# Mutating an antibody Fv against a bacterial target

The target was the protein designated Uncultured bacterium extrachromosomal DNA RGI00060.

Target sequence: MENNSFNYEIVEHIGTLKQAGNITTELNIISFNGGEPKYDLRKWDKPANRMYKGISLSKEEIKTLKDLLNEIKL

Starting Fv, numbered sequentially along each chain: VH: EVQLVQSGAEVKKPGESLKISCKGSGYKISRLALGWVRQMPGEGLEWLGIIITYYSETKYSPSFQGQVTISVDKSINTAYLHWSSLKASDTAMYFCARATIRISGGDIAFDIKDPWGQGTLVTVSS VL: EIQMTQSPSTLSASVGDRVTITCRASQSVSNELAWYQQKPGKAPKLLIYKASTLESGVPSRFSASGSGTEFTLTISGLQPDDFATYYCQQEYYSDVAFGQGTKVEIK

Predicted structure:
Amino acid sequence: MENNSFNYEIVEHIGTLKQAGNITTELNIISFNGGEPKYDLRKWDKPANRMYKGISLSKEEIKTLKDLLNEIKL
Amino acid sequence: EVQLVQSGAEVKKPGESLKISCKGSGYKISRLALGWVRQMPGEGLEWLGIIITYYSETKYSPSFQGQVTISVDKSINTAYLHWSSLKASDTAMYFCARATIRISGGDIAFDIKDPWGQGTLVTVSS
Amino acid sequence: EIQMTQSPSTLSASVGDRVTITCRASQSVSNELAWYQQKPGKAPKLLIYKASTLESGVPSRFSASGSGTEFTLTISGLQPDDFATYYCQQEYYSDVAFGQGTKVEIK
């Protein structure tokens, strides 16, 4: 999609899962194009504030993910 | 309930240093951007600058660049506004407030949001 | 640097009056404009965001409209609690900018 018509608002930074050089893996709450905020798990090019591939999760999806992760022995 | 709690009123003399604080209550400020806003007696609101706490990056208003320092200590959930040498013209009410980051077409903008701190009155006089 | 200009600077009104406050931006800010109410000694309180959307809990006597460079805040049926100073703020550009404020005083 064209960058000029695309916008997002980082409503909250939940945390950084990993940093490898200039690339971070982060969990944020993001509003895309003025839409309802969602949990967003994504890689970023930090110096350029560039989004890489990621997934946005509804509040219900993140709640389910939380429960599933709590069941795993790591 | 999420709150930003600021340090108490200060009465200082010109030339003294001062660091005022904004502490998160019931919430990690490392999840937020935080802005500082000044209000001189009888005057309007002026933006001083913003700190993106989780990247440890600041952006100052051009009018205030070099006059104050904005910082954060994530270990005690507290942001600071710091003067190395106060002037009488620094007399004002100072607010901290939650901010968010908006990116549009690669450009970064900041939105001041709720909550705001209760304000810290700083009086600088001889 | 973008300038936000409010008019009038001071407005005297009575309870029950309809009042209108204008905010002008030196450059287009699209619909990214907020309105705040501030009472003496208190932090500003958000009333309106995105030019016309009421914040939760704000009485319906407050309304706002506009886009681009011209914006208005209207209070229909002014109440004693509404005597305060009102600020517009643009949220479109990276530099945060407030209008100089409009003080609404009791006549």

Every structure and outcome described here was computed, and none was measured.

1. VH G105N with VH G106E left the prediction essentially unchanged. In CDR-H3, VH G105 had grazed target N4 and F6, and the asparagine merely grazed target S5 and F6. VH position 106 had no lasting contact either way, so the new side chains apparently found little to hold. The starting design remained the current lead.

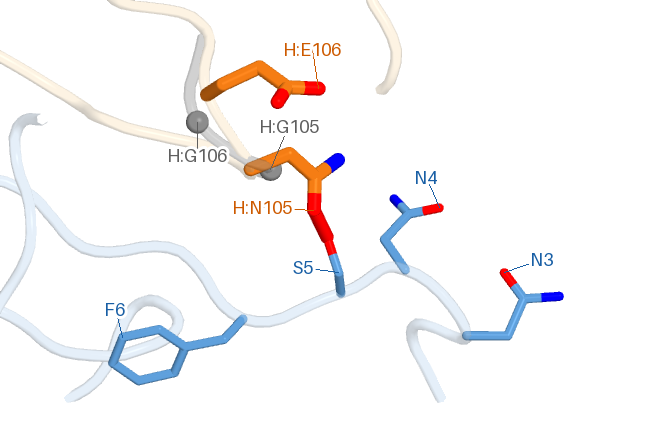
VH G105N and G106E near target N3, N4, S5 and F6, with old side chains gray, new ones orange and target residues blue. Throughout, dashed lines are the polar contacts of just the one model drawn; the text counts only contacts that most of the models share.

2. VH R31P with VH D111E gave a large predicted loss. In CDR-H1, VH R31 had packed against target E12 and H13, forming a salt bridge to the first and a backbone hydrogen bond to the second. Proline has neither a charge nor an amide hydrogen, while the CDR-H3 mutation retained an acid where one had faced target E9. The variant could not be placed reliably, so these causes remained inferences.

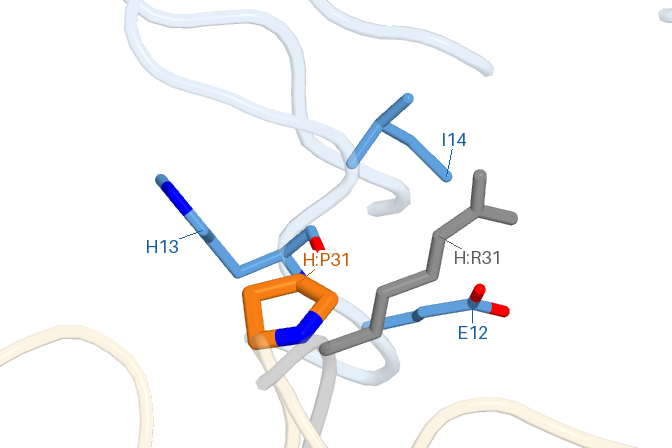
VH R31P overlaid on the earlier design's pose, beside target E12, H13 and I14.

3. VH R31Y with VH Y54E came out far behind in the prediction. Tyrosine could not replace the salt bridge to target E12, and glutamate removed the CDR-H2 ring that had rested on target H13. Either could have mattered, but no dependable model of the complex emerged.

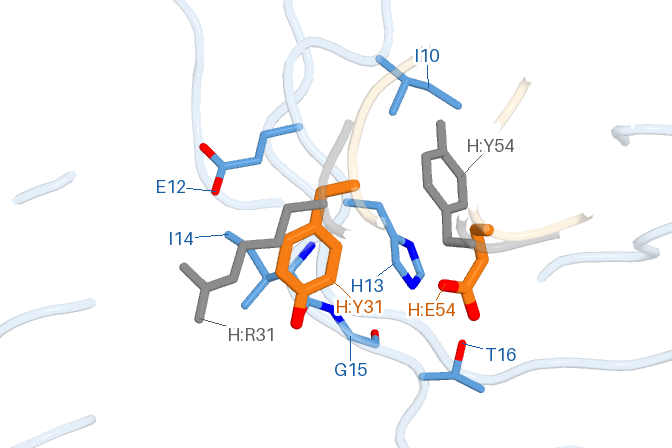
VH R31Y and Y54E overlaid on the earlier design's pose, near target I10, E12 and H13.

4. VH Y27D with VH Y55I produced a predicted loss. VH Y27 in CDR-H1 had hydrogen-bonded to target E12, while VH Y55 in CDR-H2 had hydrogen-bonded to target E26 and packed against it and target K46. Removing both hydroxyls plausibly hurt, although the variant's placement was uncertain.

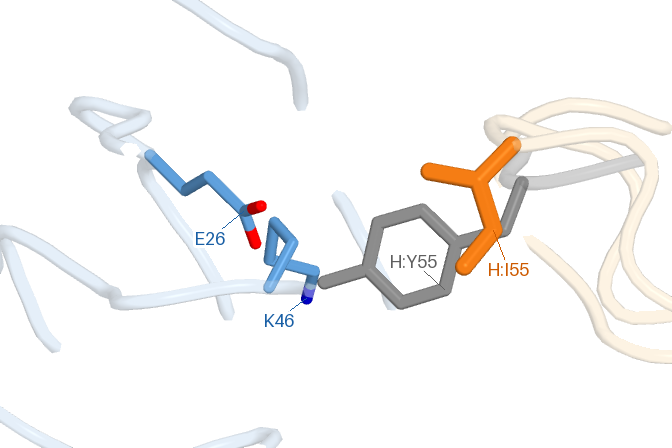
VH Y55I beside target E26 and K46.

5. VH L34V with VH D111K brought a predicted gain and became the current lead. VH D111 had held a negative charge near target E9, whereas the lysine packed against that glutamate, and VH I101 gained packing on target I10. Relief of repulsion seemed the likeliest cause. VH position 34 in CDR-H1 stayed off the interface, though an indirect contribution remained possible.

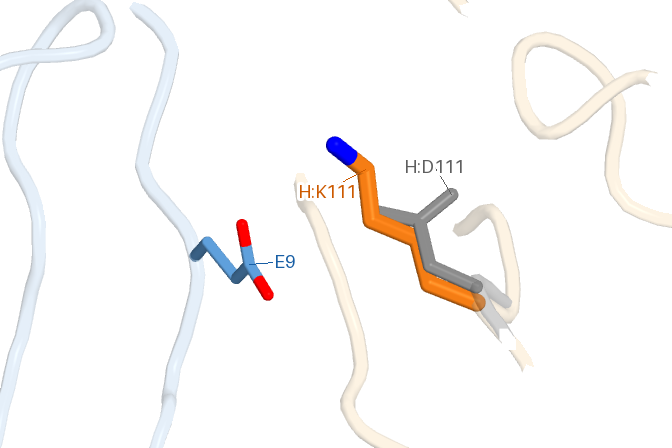
VH D111K beside target E9.

6. VH A99S with VH I101E, both in CDR-H3, finished level in the prediction and was not kept. VH position 99 never engaged the target consistently. VH E101 lost the packing on target I10 but preserved the backbone hydrogen bond to it, suggesting that the main chain mattered more here than the side chain.

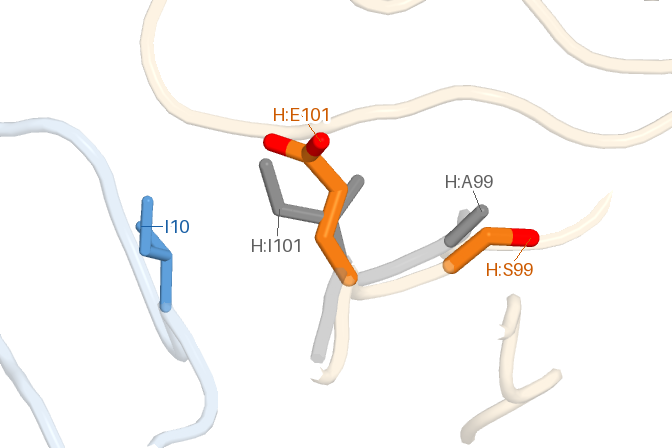
VH I101E and A99S with target I10.

7. VH Y55P with VH I101N came out behind in the prediction. Proline still packed against target K46 but gave up both the hydrogen bond and the packing with target E26. VH N101 kept its contacts with target I10, which VH Y54 now also touched, so the missing tyrosine was the more probable cause.

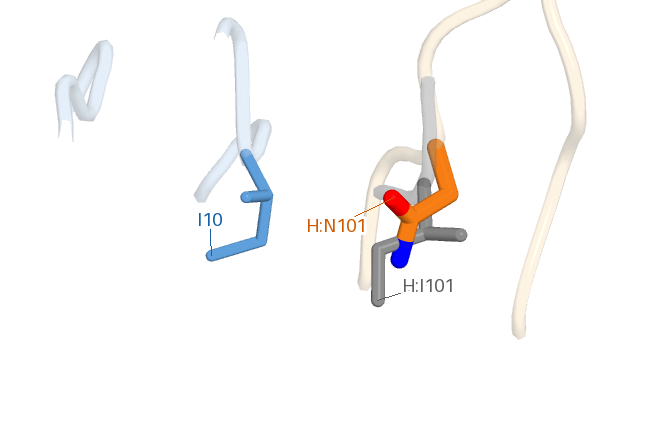
VH I101N beside target I10.

8. VH L32Y with VL E32W came out far ahead in the prediction, and both mutations joined the current lead. Neither original residue had made a steady contact. Now VH Y32 in CDR-H1 packed against target E12, and VL W32 in CDR-L1 brushed target N7. VH I108 also gained packing on target N49, while VH Y27 let go of target E12 and VH R98 lost its hydrogen bond to the target V11 backbone. Both the new packing and the removal of an acid may have helped against this acidic site, but the mutations were not tested separately.

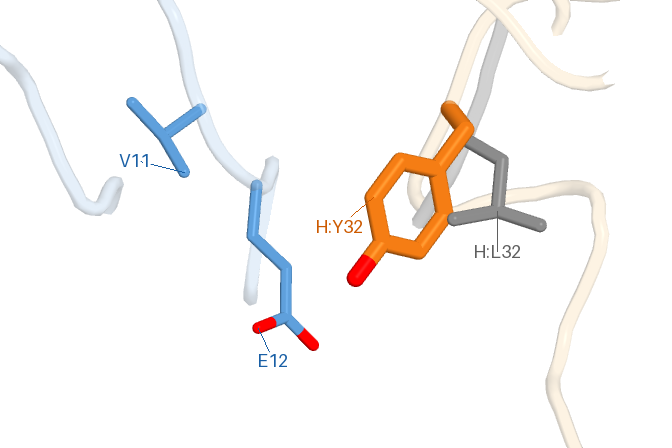
VH L32Y beside target V11 and E12.

9. VH R31Y with VH I103P led to a large predicted loss. VH I103 in CDR-H3 had packed against target Y8 and shared a backbone hydrogen bond with it, an arrangement proline could disrupt. The charge that paired with target E12 was also gone. Without a reliable pose, the two effects could not be told apart.

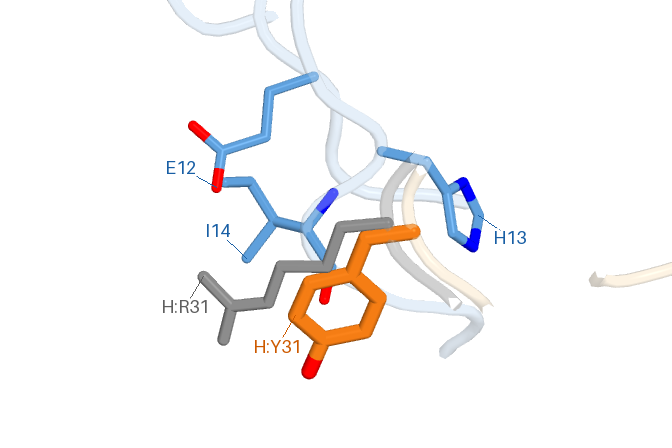
VH R31Y overlaid on the earlier design's pose, beside target E12, H13 and I14.

10. VH R31Q with VH S104M was a predicted loss. Glutamine preserved the packing and backbone bond but reduced the salt bridge with target E12 to a hydrogen bond. In CDR-H3, methionine traded the serine's hydrogen bond to the target N3 backbone for packing on target N7. VH K113 also lost its salt bridge to target E9, so weaker charge pairing was a plausible explanation.

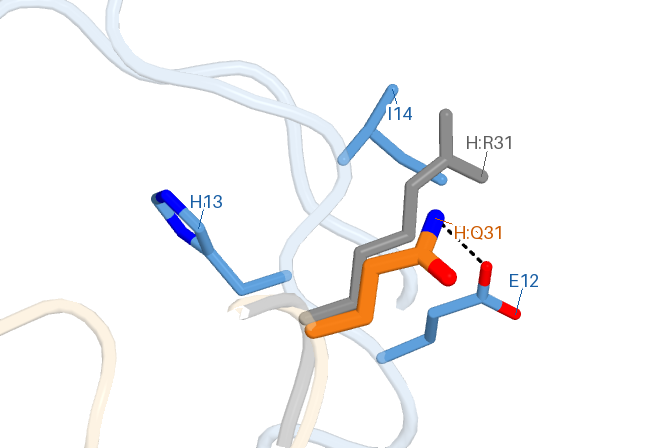
VH R31Q beside target E12, H13 and I14.

11. VH Y54R with VH T100H fell far behind in the prediction. The arginine stayed against target H13 and added a salt bridge to target E26. In CDR-H3, histidine kept the threonine's hydrogen bond to target E9 and its packing on target E9 and V11. However, VH Y55, I101 and I108 lost packing on target E26, I10 and N49, respectively. The new side chains may have unsettled their neighbours, though the contacts hardly explained so large a drop.

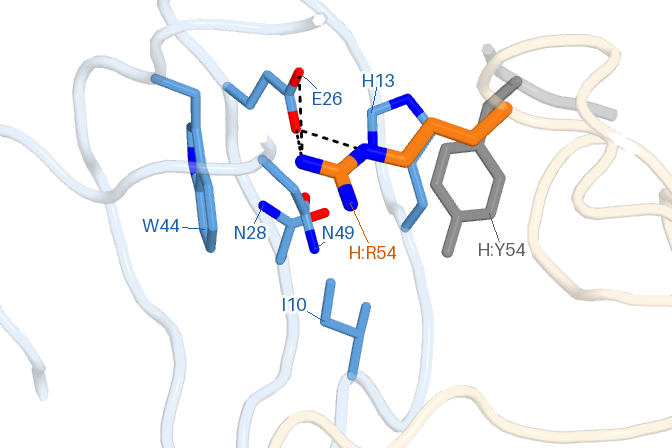
VH Y54R among target I10, H13, E26, N28, W44 and N49.

12. VH G105H with VL K50E made no appreciable difference to the prediction, and the current lead stood. Where glycine had skimmed target N3 and F6, histidine packed against target N3 and N4 and hydrogen-bonded to their backbone. The CDR-L2 mutation removed a glancing contact with target G34. Either the added contacts were worth little or the mutations offset each other.

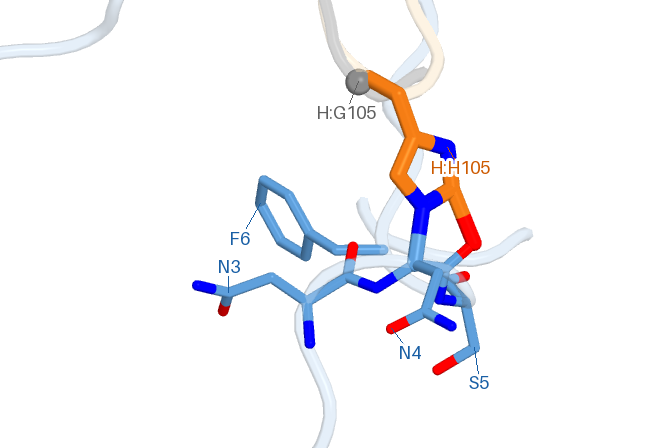
VH G105H near target N3, N4, S5 and F6.

13. VH Y55H with VH I101A resulted in a predicted loss. Histidine kept the hydrogen bond to target E26 and the packing on target K46, but no longer packed against the glutamate. Alanine retained only the backbone bond to target I10, and VH I108 came off target N49. With the hydrogen bonds intact, thinner packing was the likely cost.

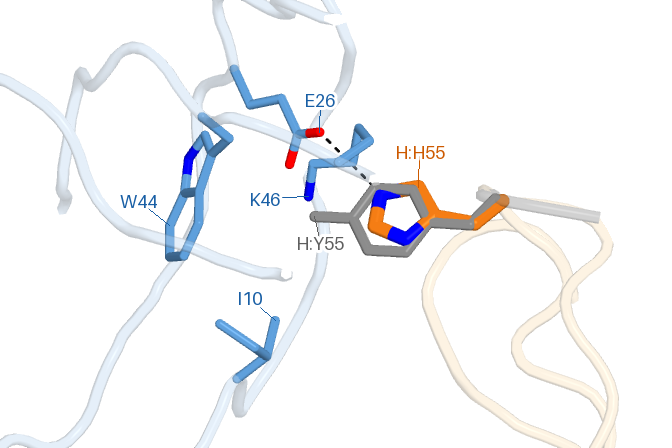
VH Y55H among target I10, E26, W44 and K46.

14. VH Y32H with VH T100R came out behind in the prediction. Histidine still lay against target E12, and arginine kept the packing on target E9 and V11 while replacing the hydrogen bond to target E9 with a salt bridge. VH K113 lost its own bridge to that glutamate, so the arginine may simply have displaced an existing partner. VH I108 also lost its packing on target N49.

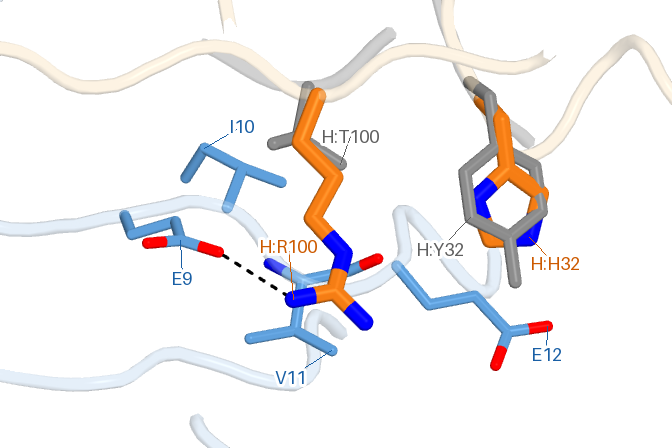
VH T100R and Y32H along target E9, I10, V11 and E12.

15. VH Y32F with VH Y54S caused a large predicted loss. The new residues still packed against target E12 and H13, respectively, but the salt bridge from VH K113 to target E9 disappeared. Losing a hydroxyl at one position and a ring at the other may have loosened the fit, though the contacts only partly accounted for the result.

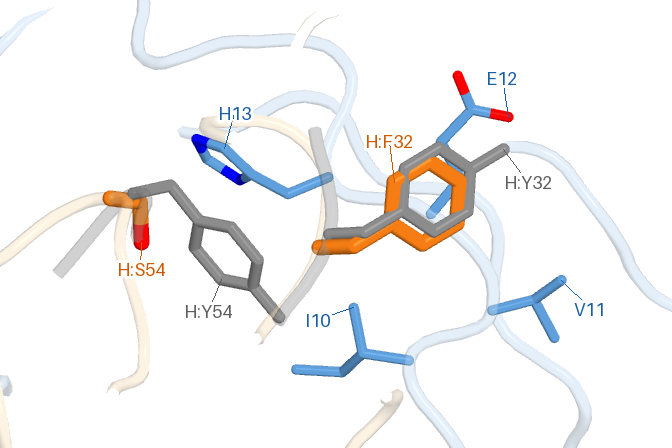
VH Y32F and Y54S along target I10, V11, E12 and H13.

16. VH R31K with VH Y55L ended behind in the prediction. Lysine reproduced the arginine's contacts with target E12 and H13, salt bridge included. Leucine lost target E26 and scarcely reached target K46, and VH I108 no longer packed against target N49. This pointed toward the tyrosine's removal, without showing that lysine was harmless.

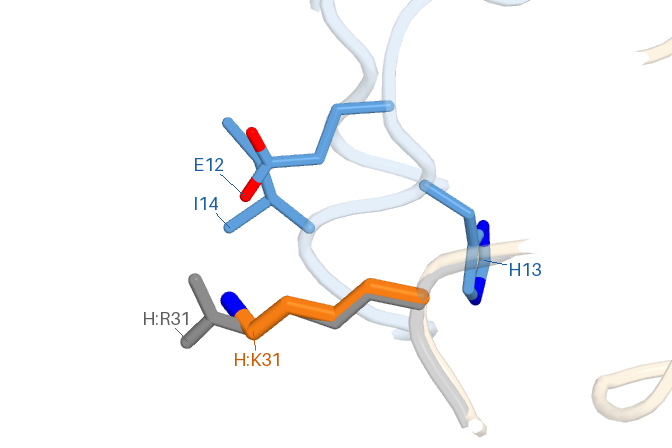
VH R31K beside target E12, H13 and I14.

17. VH G105N with VH G106P was about even with the current lead in the prediction and was set aside. VH position 105 exchanged faint contacts with target N3 and F6 for equally faint ones with target N4 and A48. Target N49 lost both a light touch from VH G106 and the packing from VH I108, suggesting that neither was essential.

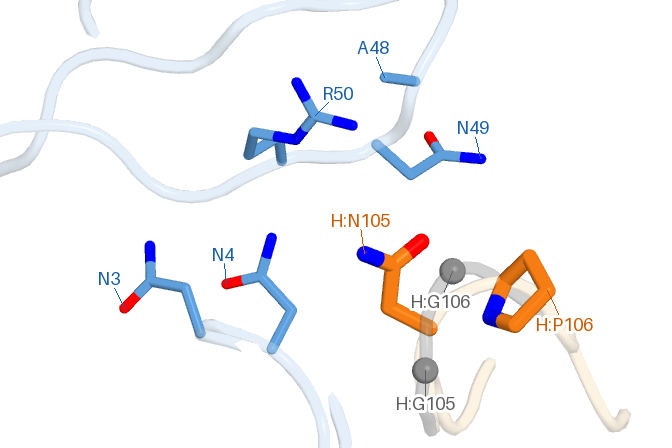
VH G105N and G106P near target N3, N4, A48, N49 and R50.

18. VH Y32W with VH Y54F registered a predicted loss. Tryptophan extended the packing from target E12 to target V11, and phenylalanine stayed against target H13. Yet VH K113 lost its salt bridge to target E9, and VH I108 its packing on target N49. Aromatic rings alone apparently could not substitute for this pair of tyrosines.

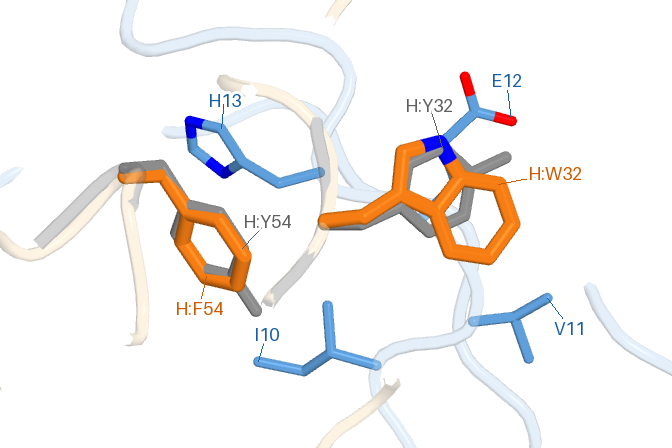
VH Y32W and Y54F along target I10, V11, E12 and H13.

The best design was variant 8, carrying VH L32Y, VH L34V, VH D111K and VL E32W. It came out far ahead of the start in the prediction, with an interface modelled at moderate confidence.

Final sequence: VH: EVQLVQSGAEVKKPGESLKISCKGSGYKISRYAVGWVRQMPGEGLEWLGIIITYYSETKYSPSFQGQVTISVDKSINTAYLHWSSLKASDTAMYFCARATIRISGGDIAFKIKDPWGQGTLVTVSS VL: EIQMTQSPSTLSASVGDRVTITCRASQSVSNWLAWYQQKPGKAPKLLIYKASTLESGVPSRFSASGSGTEFTLTISGLQPDDFATYYCQQEYYSDVAFGQGTKVEIK

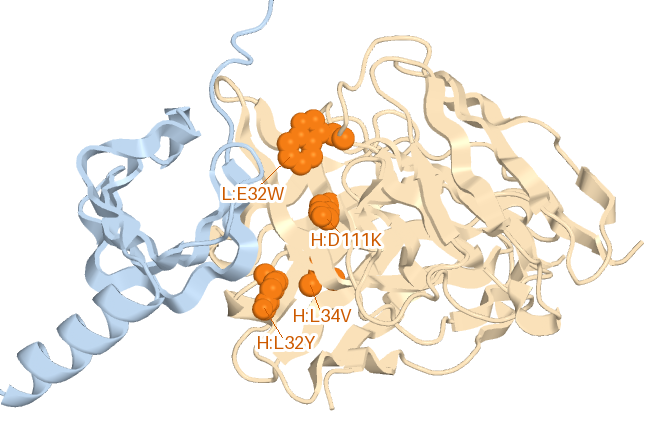
The final complex, with the target pale blue, the binder pale orange and side chains that differ from the start as orange spheres.

The predictions favored a binder that followed the target strand from Y8 to H13, held by backbone hydrogen bonds from VH I103, I101 and R31 to target Y8, I10 and H13. The strand's glutamates were best met by basic and hydroxyl-bearing side chains: VH R31 and Y32 at target E12, and VH K113 and the small T100 at target E9, with lysine in place of an acid at VH position 111. Tyrosines were also favored in CDR-H2, with VH Y54 against target H13 and VH Y55 spanning target E26 and K46. Tryptophan at VL position 32 accompanied the largest predicted gain, while VH positions 99, 105 and 106 tolerated the changes tried, and VH position 101 accepted glutamate.

The predictions argued against removing the charge of VH R31, putting proline at VH position 31 or 103, enlarging VH T100, or replacing VH Y32, Y54 or Y55. Variants that added a salt bridge while losing established contacts came out behind. Because every variant carried two mutations, each preference at a single position remained an inference.